The binder covers the C-terminal helix and tail of a Cryptosporangium response regulator receiver domain, along with the histidine-bearing loop just before that helix and some neighboring surface.

Target sequence: MTDGGGATGRSRRVLIVEDQPDLAALFTLQLQALGWRVDQVGTEAEAIQIAATEPPDAIIIDTLIPAADGQPLIDRLRAELAGRPCRLIISTIYEPSDFAGVDVDAVLTLPHHRAALEYALLAS

Starting antibody Fv: VH: EVQLVQSGAEVKKPGESLKISCKGSGYTFTNYDIGWVRQMPGKGLEWMGIIFLGVSETRYSPSFQGQVTISADKSISTAYLQWSSLKASDTAMYYCARIKKGILVLEFWGQGTLVTVSS VL: DIVMTQSPDSLAVSLGERATINCKSSQSITYGYGKSSYLAWYQQKPGQPPKLLIYWGSTRASGVPDRFSGSGSGTDFTLTISSLQAEDVAVYYCQQAYDLNPTFGQGTKVEIK

Modelled complex:
Amino acid sequence: MTDGGGATGRSRRVLIVEDQPDLAALFTLQLQALGWRVDQVGTEAEAIQIAATEPPDAIIIDTLIPAADGQPLIDRLRAELAGRPCRLIISTIYEPSDFAGVDVDAVLTLPHHRAALEYALLAS
Amino acid sequence: EVQLVQSGAEVKKPGESLKISCKGSGYTFTNYDIGWVRQMPGKGLEWMGIIFLGVSETRYSPSFQGQVTISADKSISTAYLQWSSLKASDTAMYYCARIKKGILVLEFWGQGTLVTVSS
Amino acid sequence: DIVMTQSPDSLAVSLGERATINCKSSQSITYGYGKSSYLAWYQQKPGQPPKLLIYWGSTRASGVPDRFSGSGSGTDFTLTISSLQAEDVAVYYCQQAYDLNPTFGQGTKVEIK
Repeated sequence: MTDGGGATGRSRRVLIVEDQPDLAALFTLQLQALGWRVDQVGTEAEAIQIAATEPPDAIIIDTLIPAADGQPLIDRLRAELAGRPCRLIISTIYEPSDFAGVDVDAVLTLPHHRAALEYALLAS
Repeated sequence: EVQLVQSGAEVKKPGESLKISCKGSGYTFTNYDIGWVRQMPGKGLEWMGIIFLGVSETRYSPSFQGQVTISADKSISTAYLQWSSLKASDTAMYYCARIKKGILVLEFWGQGTLVTVSS
Repeated sequence: DIVMTQSPDSLAVSLGERATINCKSSQSITYGYGKSSYLAWYQQKPGQPPKLLIYWGSTRASGVPDRFSGSGSGTDFTLTISSLQAEDVAVYYCQQAYDLNPTFGQGTKVEIK
């Protein structure tokens, strides 16, 4: 069930990249409570495909770890979005500073608290 | 190189309107958000509100909701704070600040605009 | 509102000595498995706008000297100036960034003894 009524009167779409179904379900409920339409994919490859074919207004990525260089995925997603406005957000069990070298719009620590999630979706 | 330059000091009477400005330079203006802070003479810092430039939304401190209007003109890289009817208690220094990426923290500050409202 | 309370209100410290400023929040502003602390510290020198010193509880902002450090978690936070310099005379403010309504502590004035 999609809850309409974003800030401008149209629902915004968020794509969750999360391979754990229980977490994806939790994130979906949290985002729906903030008025977002939510889609979910389990892999980075699927996220790239969606960015190319049905670009969302935000992508929350819960598949990156500090030991791996996340910048290539971010670069690929931005390329597929082709200049369309879309916030790229990392969701992580690590500290936000562990991703300081990755060019994303926000880094959120798990479990999400509501205000931090809302800020990440609004902030430039 | 990042700069926030605010409009000059104002001396006003109660009941008058006022719009002060904050011009950002040295960066892409719409890539960052702008917050406003009040400092009454001899007092501490008070959060007033924020404009989220990417989505063109505002959020106000409960203490300032309905008391001021925050806006922006993206074409000239300028944020505004305005009153429709000033009160003597609005006498204060007003700062704009650019918000840091990822956390609601005020990274770069304007020089301040002193507003004096007196009978 | 999350109330931020600083102590002391003012502090006099000899040059080269340690200055310690405390900040207490009315609820926890540390959250998640990463234990992220939604806390910033600002310095305001006389006649100047505030300047960001510390964010995320302990991360120094660019250009901030190593003598400034932030620590603490939950509801209790500390700004430490390890060796006070003359240019550190200022009022220091903590600020929570936990929600969309940031709030500041009342400020702590630091002077040279």

Antibody residues are marked HC (heavy chain) or LC (light chain) and numbered sequentially along each chain; unmarked residues belong to the target. All structures here are models, and the binding effects are calculated from them rather than measured. Each trial is compared with the baseline, meaning the best design so far.

Trial 1 makes LC L100->I in CDR-L3, which is predicted to weaken binding. Leucine lies against both E118 and Y119 on the helix, while isoleucine keeps only E118. Branching closer to the backbone probably gives it the wrong shape to reach the tyrosine.

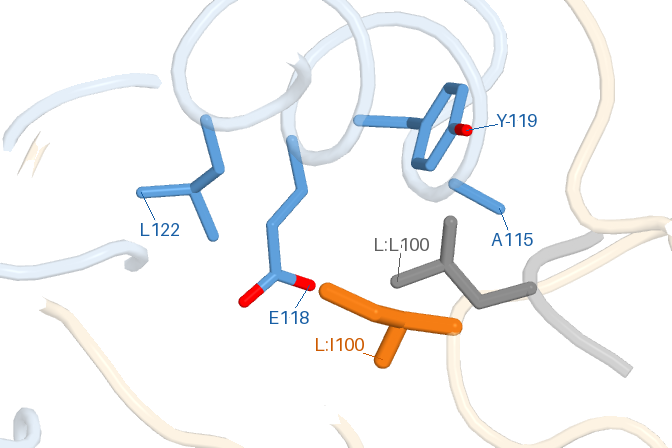
LC L100->I near A115, E118, Y119 and L122, with the old side chain gray, the new one orange and target residues blue. The close-ups each come from a single predicted structure, whose polar contacts are dashed; the discussion ignores those that don't recur across predictions.

In trial 2, HC E57->I in CDR-H2 leaves computed binding about the same. Glutamate only grazes L122, and isoleucine merely adds glancing contacts with D3, G5 and R12. The baseline keeps its glutamate.

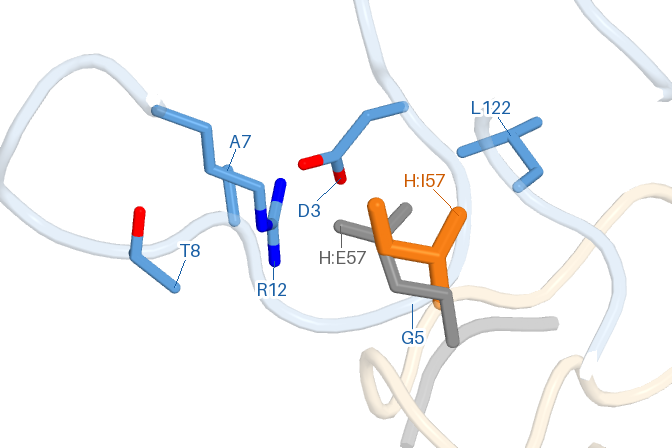
HC E57->I with D3, G5, R12 and L122.

Trial 3 tries HC D33->P in CDR-H1 and is predicted to improve binding. Aspartate hydrogen-bonds to the terminal S124; proline gives that up and rests against Y119 and A123. Nearby, HC I99 now meets Y119, and the HC K100 backbone hydrogen-bonds to it. A compact nonpolar ring may suit this spot better than a charge. The proline joins the baseline.

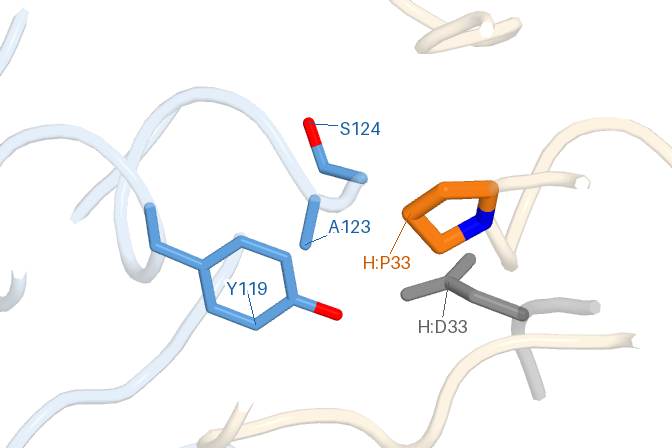
HC D33->P beside Y119, A123 and S124.

Trial 4 pairs HC Y32->H in CDR-H1 with LC G34->Y in CDR-L1, and computed binding goes down sharply. Beforehand, HC Y32 has no lasting target contact, and the LC G34 backbone hydrogen-bonds to T109. The variant cannot be placed reliably on the target, so its contacts offer no explanation.

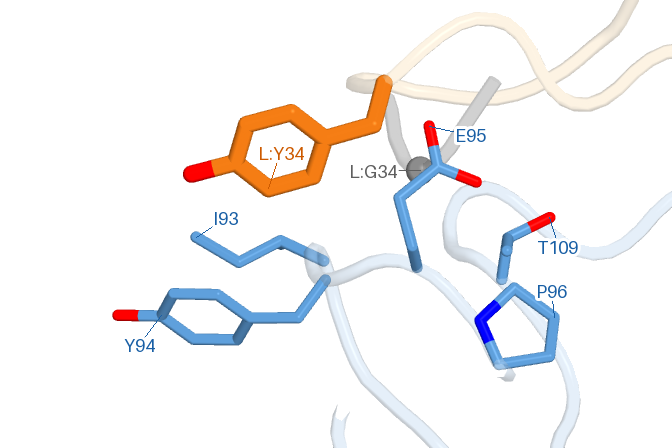
LC G34->Y with I93, Y94, E95, P96 and T109.

Trial 5 combines LC G34->Y with HC F52->Y in CDR-H2 and is predicted to bind worse. The LC tyrosine replaces glycine's link to T109 with a hydrogen bond to the I93 backbone and contact with Y94 and E95. HC Y52 covers Y119, L122 and A123 just as phenylalanine does, but HC G54 loses its backbone bond to S124. The added hydroxyl might crowd the tail, though neither mutation is isolated.

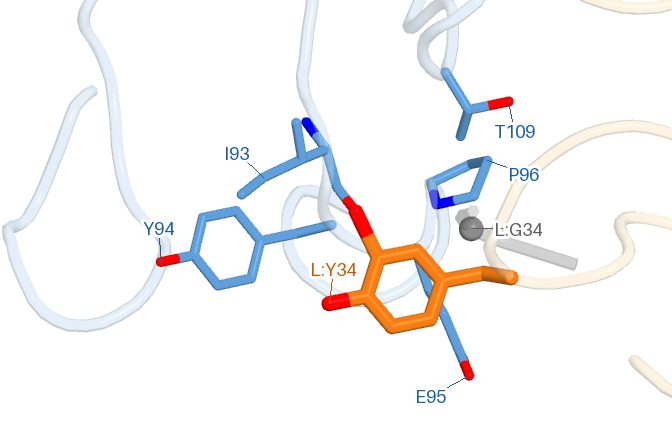
LC G34->Y near I93, Y94, E95 and T109.

With LC D99->G in CDR-L3, trial 6 is predicted to destabilize the complex severely, and no trustworthy binding pose emerges. The aspartate only brushes A115, so direct contact hardly accounts for this. Glycine may loosen the loop that carries LC Y98 and LC L100.

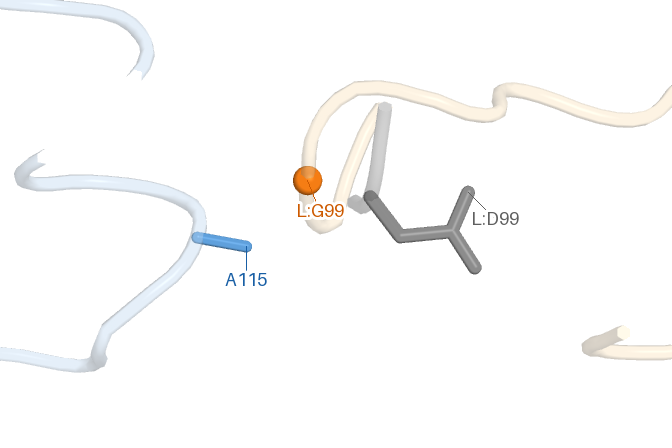
LC D99->G next to A115.

Trial 7 puts HC I99->P into CDR-H3, which is predicted to strengthen binding. Isoleucine sits against Y119 and proline scarcely reaches it, so added contact is not the reason. Proline's restricted backbone may help set the loop's shape. It is carried forward.

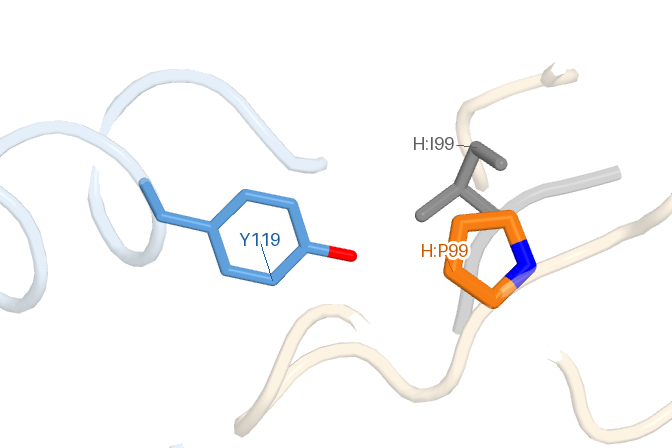
HC I99->P beside Y119.

Trial 8 brings together HC G102->Q in CDR-H3 and LC G34->Y, and computed binding goes up. Where HC G102 only skims D105, A106 and Y119, glutamine lies against A106 and hydrogen-bonds to the V107 backbone, a good use of an amide beside a strand. LC Y34 trades glycine's backbone bond to T109 for a hydrogen bond to the I93 backbone and packing against Y94, E95 and T109, while LC Y33 lets go of I93 and L110. Both mutations enter the baseline, and the credit cannot be divided.

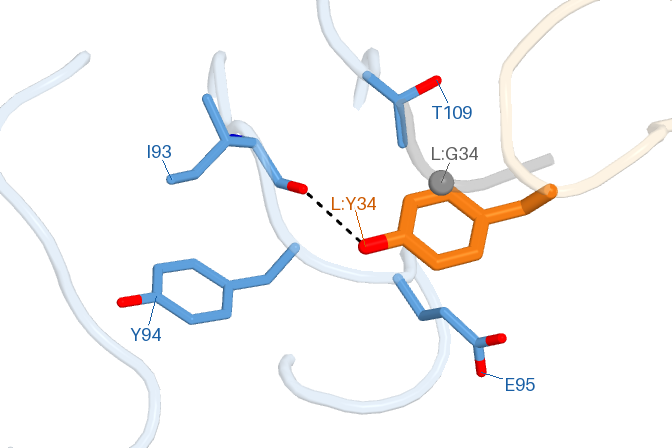
LC G34->Y among I93, Y94, E95 and T109.

In trial 9, LC Y38->L in CDR-L1 is predicted to impair binding badly. Tyrosine covers H113 and A116, whereas leucine makes only faint contact with H113. LC Y31 and LC Y34 also lose their hydrogen bonds to the target backbone, suggesting that the ring helps seat the whole CDR.

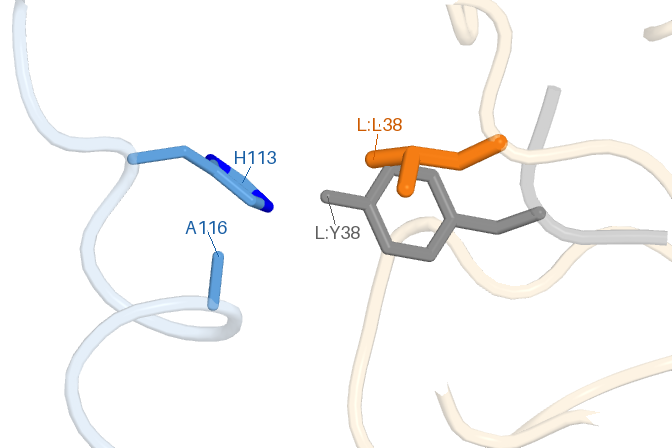
LC Y38->L with H113 and A116.

Trial 10 tests HC P33->L and is predicted to bind much worse. In the current baseline, proline touches A123 and S124; leucine touches Y119 and A123. Farther away, LC Y31 loses its bond to P111 and LC Y34 leaves T109. Extra bulk or lost rigidity could be shifting the antibody.

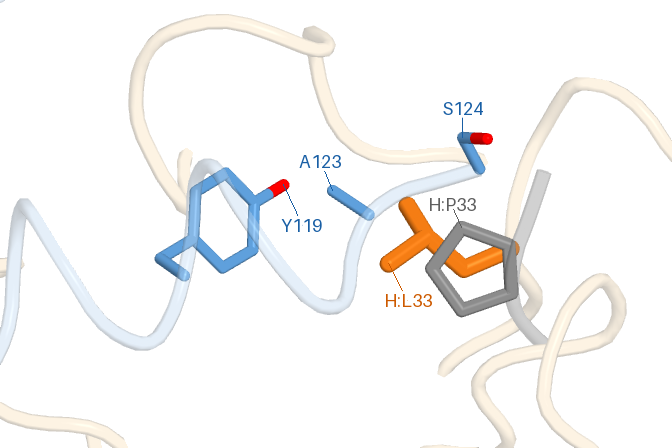
HC P33->L beside Y119, A123 and S124.

For trial 11, HC L104->P in CDR-H3 comes with LC Y34->N, and the pair is predicted to weaken binding. Proline preserves leucine's contact with Y119. Asparagine keeps only E95, giving up Y94, T109 and the I93 hydrogen bond. That is the more visible loss, but the proline may also contribute.

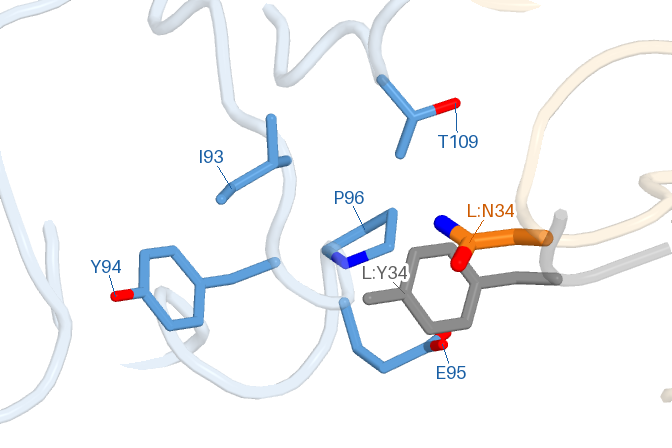
LC Y34->N with I93, Y94, E95 and T109.

Computed binding for HC F52->V, in trial 12, goes down steeply. Valine still meets L122 and A123 but falls short of Y119, which phenylalanine reaches. This hydrophobic patch seems to need the breadth of a ring.

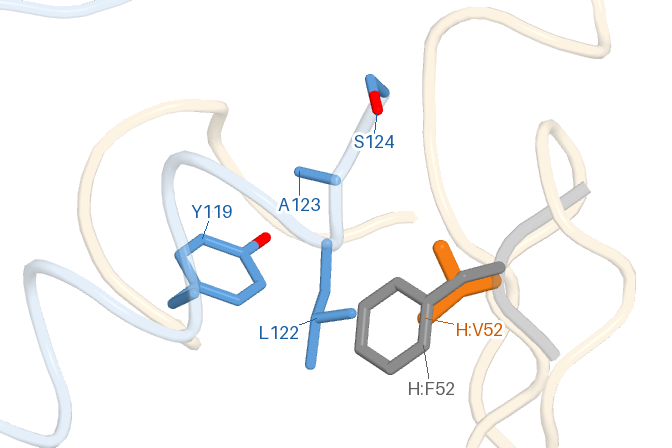
HC F52->V facing Y119, L122, A123 and S124.

Trial 13 makes HC L53->I and HC G54->E in CDR-H2, which together are predicted to destabilize the complex greatly. Both original residues form backbone hydrogen bonds with S124. Afterwards, isoleucine has no persistent contact and glutamate lies against P85. Either replacing the flexible glycine or adding a branch near the backbone could distort this turn.

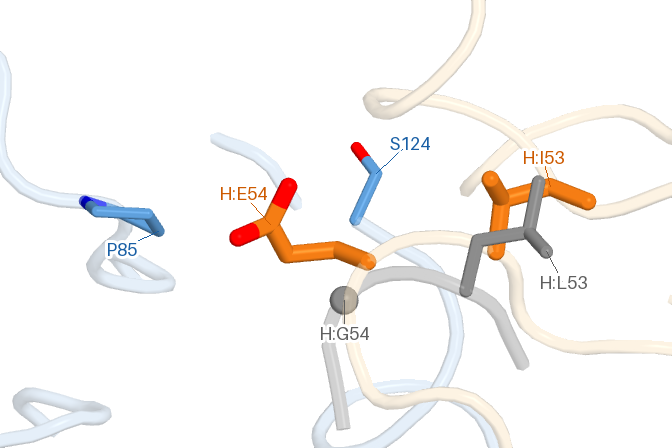
HC L53->I and HC G54->E with P85 and S124.

In trial 14, HC R59->M in CDR-H2 and LC Y31->F in CDR-L1 are predicted to impair binding severely, leaving the pose uncertain. In the baseline, the arginine forms a salt bridge with E118, and the tyrosine lies against H112 and H113 while hydrogen-bonding to the P111 and H112 backbone. Methionine lacks the charge and phenylalanine the hydroxyl, so either loss could matter.

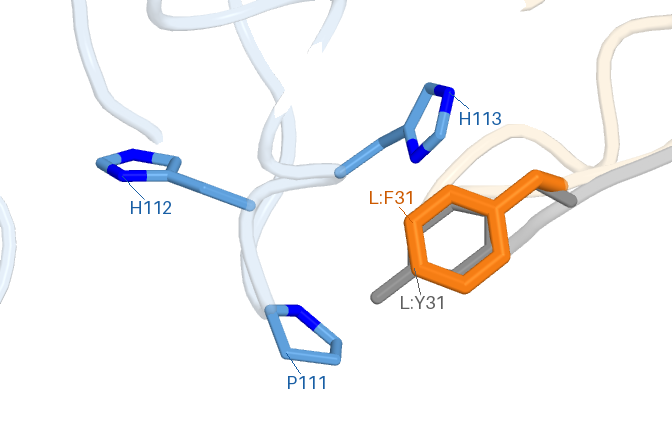
LC Y31->F, overlaid on the baseline's pose, near P111, H112 and H113.

Trial 15 swaps HC P99->M, and computed binding goes down a long way. Both side chains only graze Y119, so their contacts explain little. Since proline also outperforms isoleucine here, backbone shape is the likelier cause. LC Y31 again loses its bond to P111, a change common to many variants that may simply reflect a shifted pose.

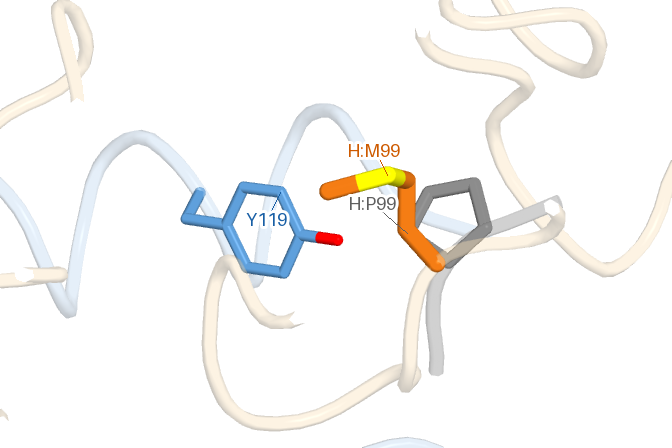
HC P99->M next to Y119.

Trial 16 combines HC E57->Q with LC Y34->T and is predicted to bind far worse. In this baseline HC E57 has a salt bridge to R12, which neutral glutamine cannot keep; it just brushes L122. Threonine retains E95 and T109 but loses Y94 and the I93 hydrogen bond. Replacing HC E57 made little difference in trial 2, but the bridge was absent then, so either mutation could be responsible.

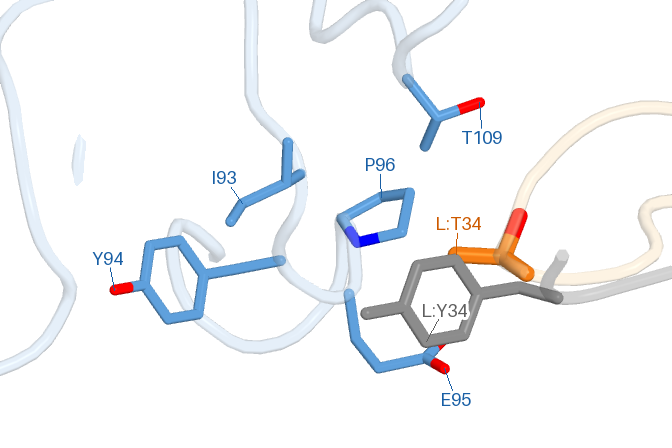
LC Y34->T with I93, Y94, E95 and T109.

Trial 17 introduces HC F52->E, which is predicted to weaken binding drastically and yields no dependable pose. Phenylalanine spans Y119, L122 and A123, and burying a carboxylate against that largely nonpolar surface would probably be costly.

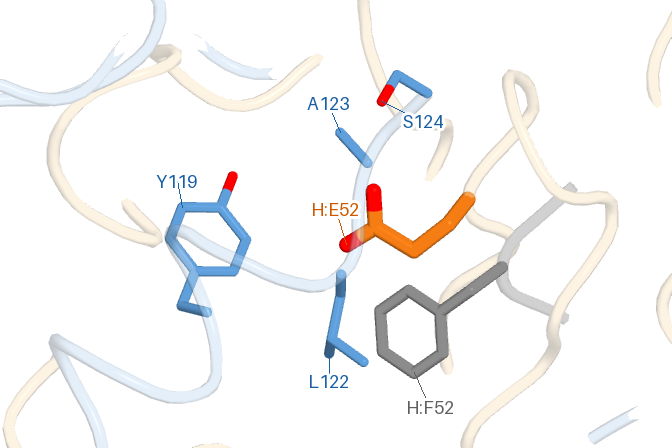
HC F52->E with Y119, L122, A123 and S124.

The best design overall comes from trial 8 and carries HC D33->P, HC I99->P, HC G102->Q and LC G34->Y. It is predicted to bind far better than the starting antibody, with a confidently modelled interface.

Final sequence: VH: EVQLVQSGAEVKKPGESLKISCKGSGYTFTNYPIGWVRQMPGKGLEWMGIIFLGVSETRYSPSFQGQVTISADKSISTAYLQWSSLKASDTAMYYCARPKKQILVLEFWGQGTLVTVSS VL: DIVMTQSPDSLAVSLGERATINCKSSQSITYGYYKSSYLAWYQQKPGQPPKLLIYWGSTRASGVPDRFSGSGSGTDFTLTISSLQAEDVAVYYCQQAYDLNPTFGQGTKVEIK

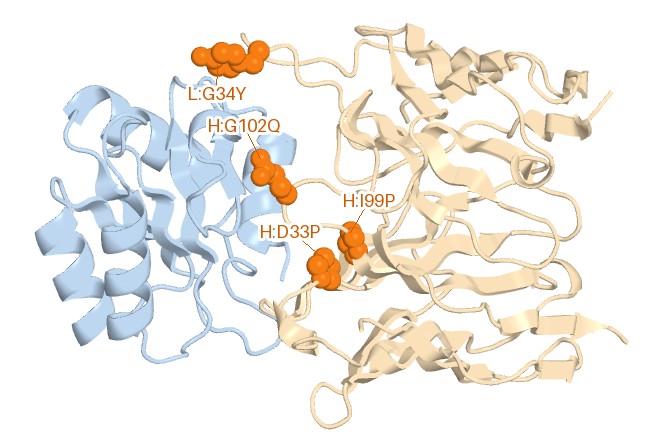
The final complex, with the target pale blue, the antibody pale orange and the mutated side chains as orange spheres.

For this target, the predictions favor nonpolar cover over the end of the helix: phenylalanine at HC 52 across Y119, L122 and A123, proline at HC 33 beside the tail, and leucine at LC 100 against E118 and Y119. They also favor proline at HC 99, probably for loop shape, and tyrosine at LC 38 over H113 and A116.

Around that core, the preferred design hydrogen-bonds to exposed target backbone, using LC Y31 at P111 and H112, LC Y34 at I93, HC Q102 at V107, and the HC L53 and HC G54 main chain at S124. Salt bridges join HC R59 to E118, HC E57 to R12 and HC K101 to D105. The individual worth of these polar contacts is less certain, since none is tested alone.

The predictions argue against a small or charged residue at HC 52, leucine at HC 33 or LC 38, isoleucine at LC 100, methionine at HC 99 and glycine at LC 99. More tentatively, they discourage shrinking LC Y34 or altering the HC turn that holds S124.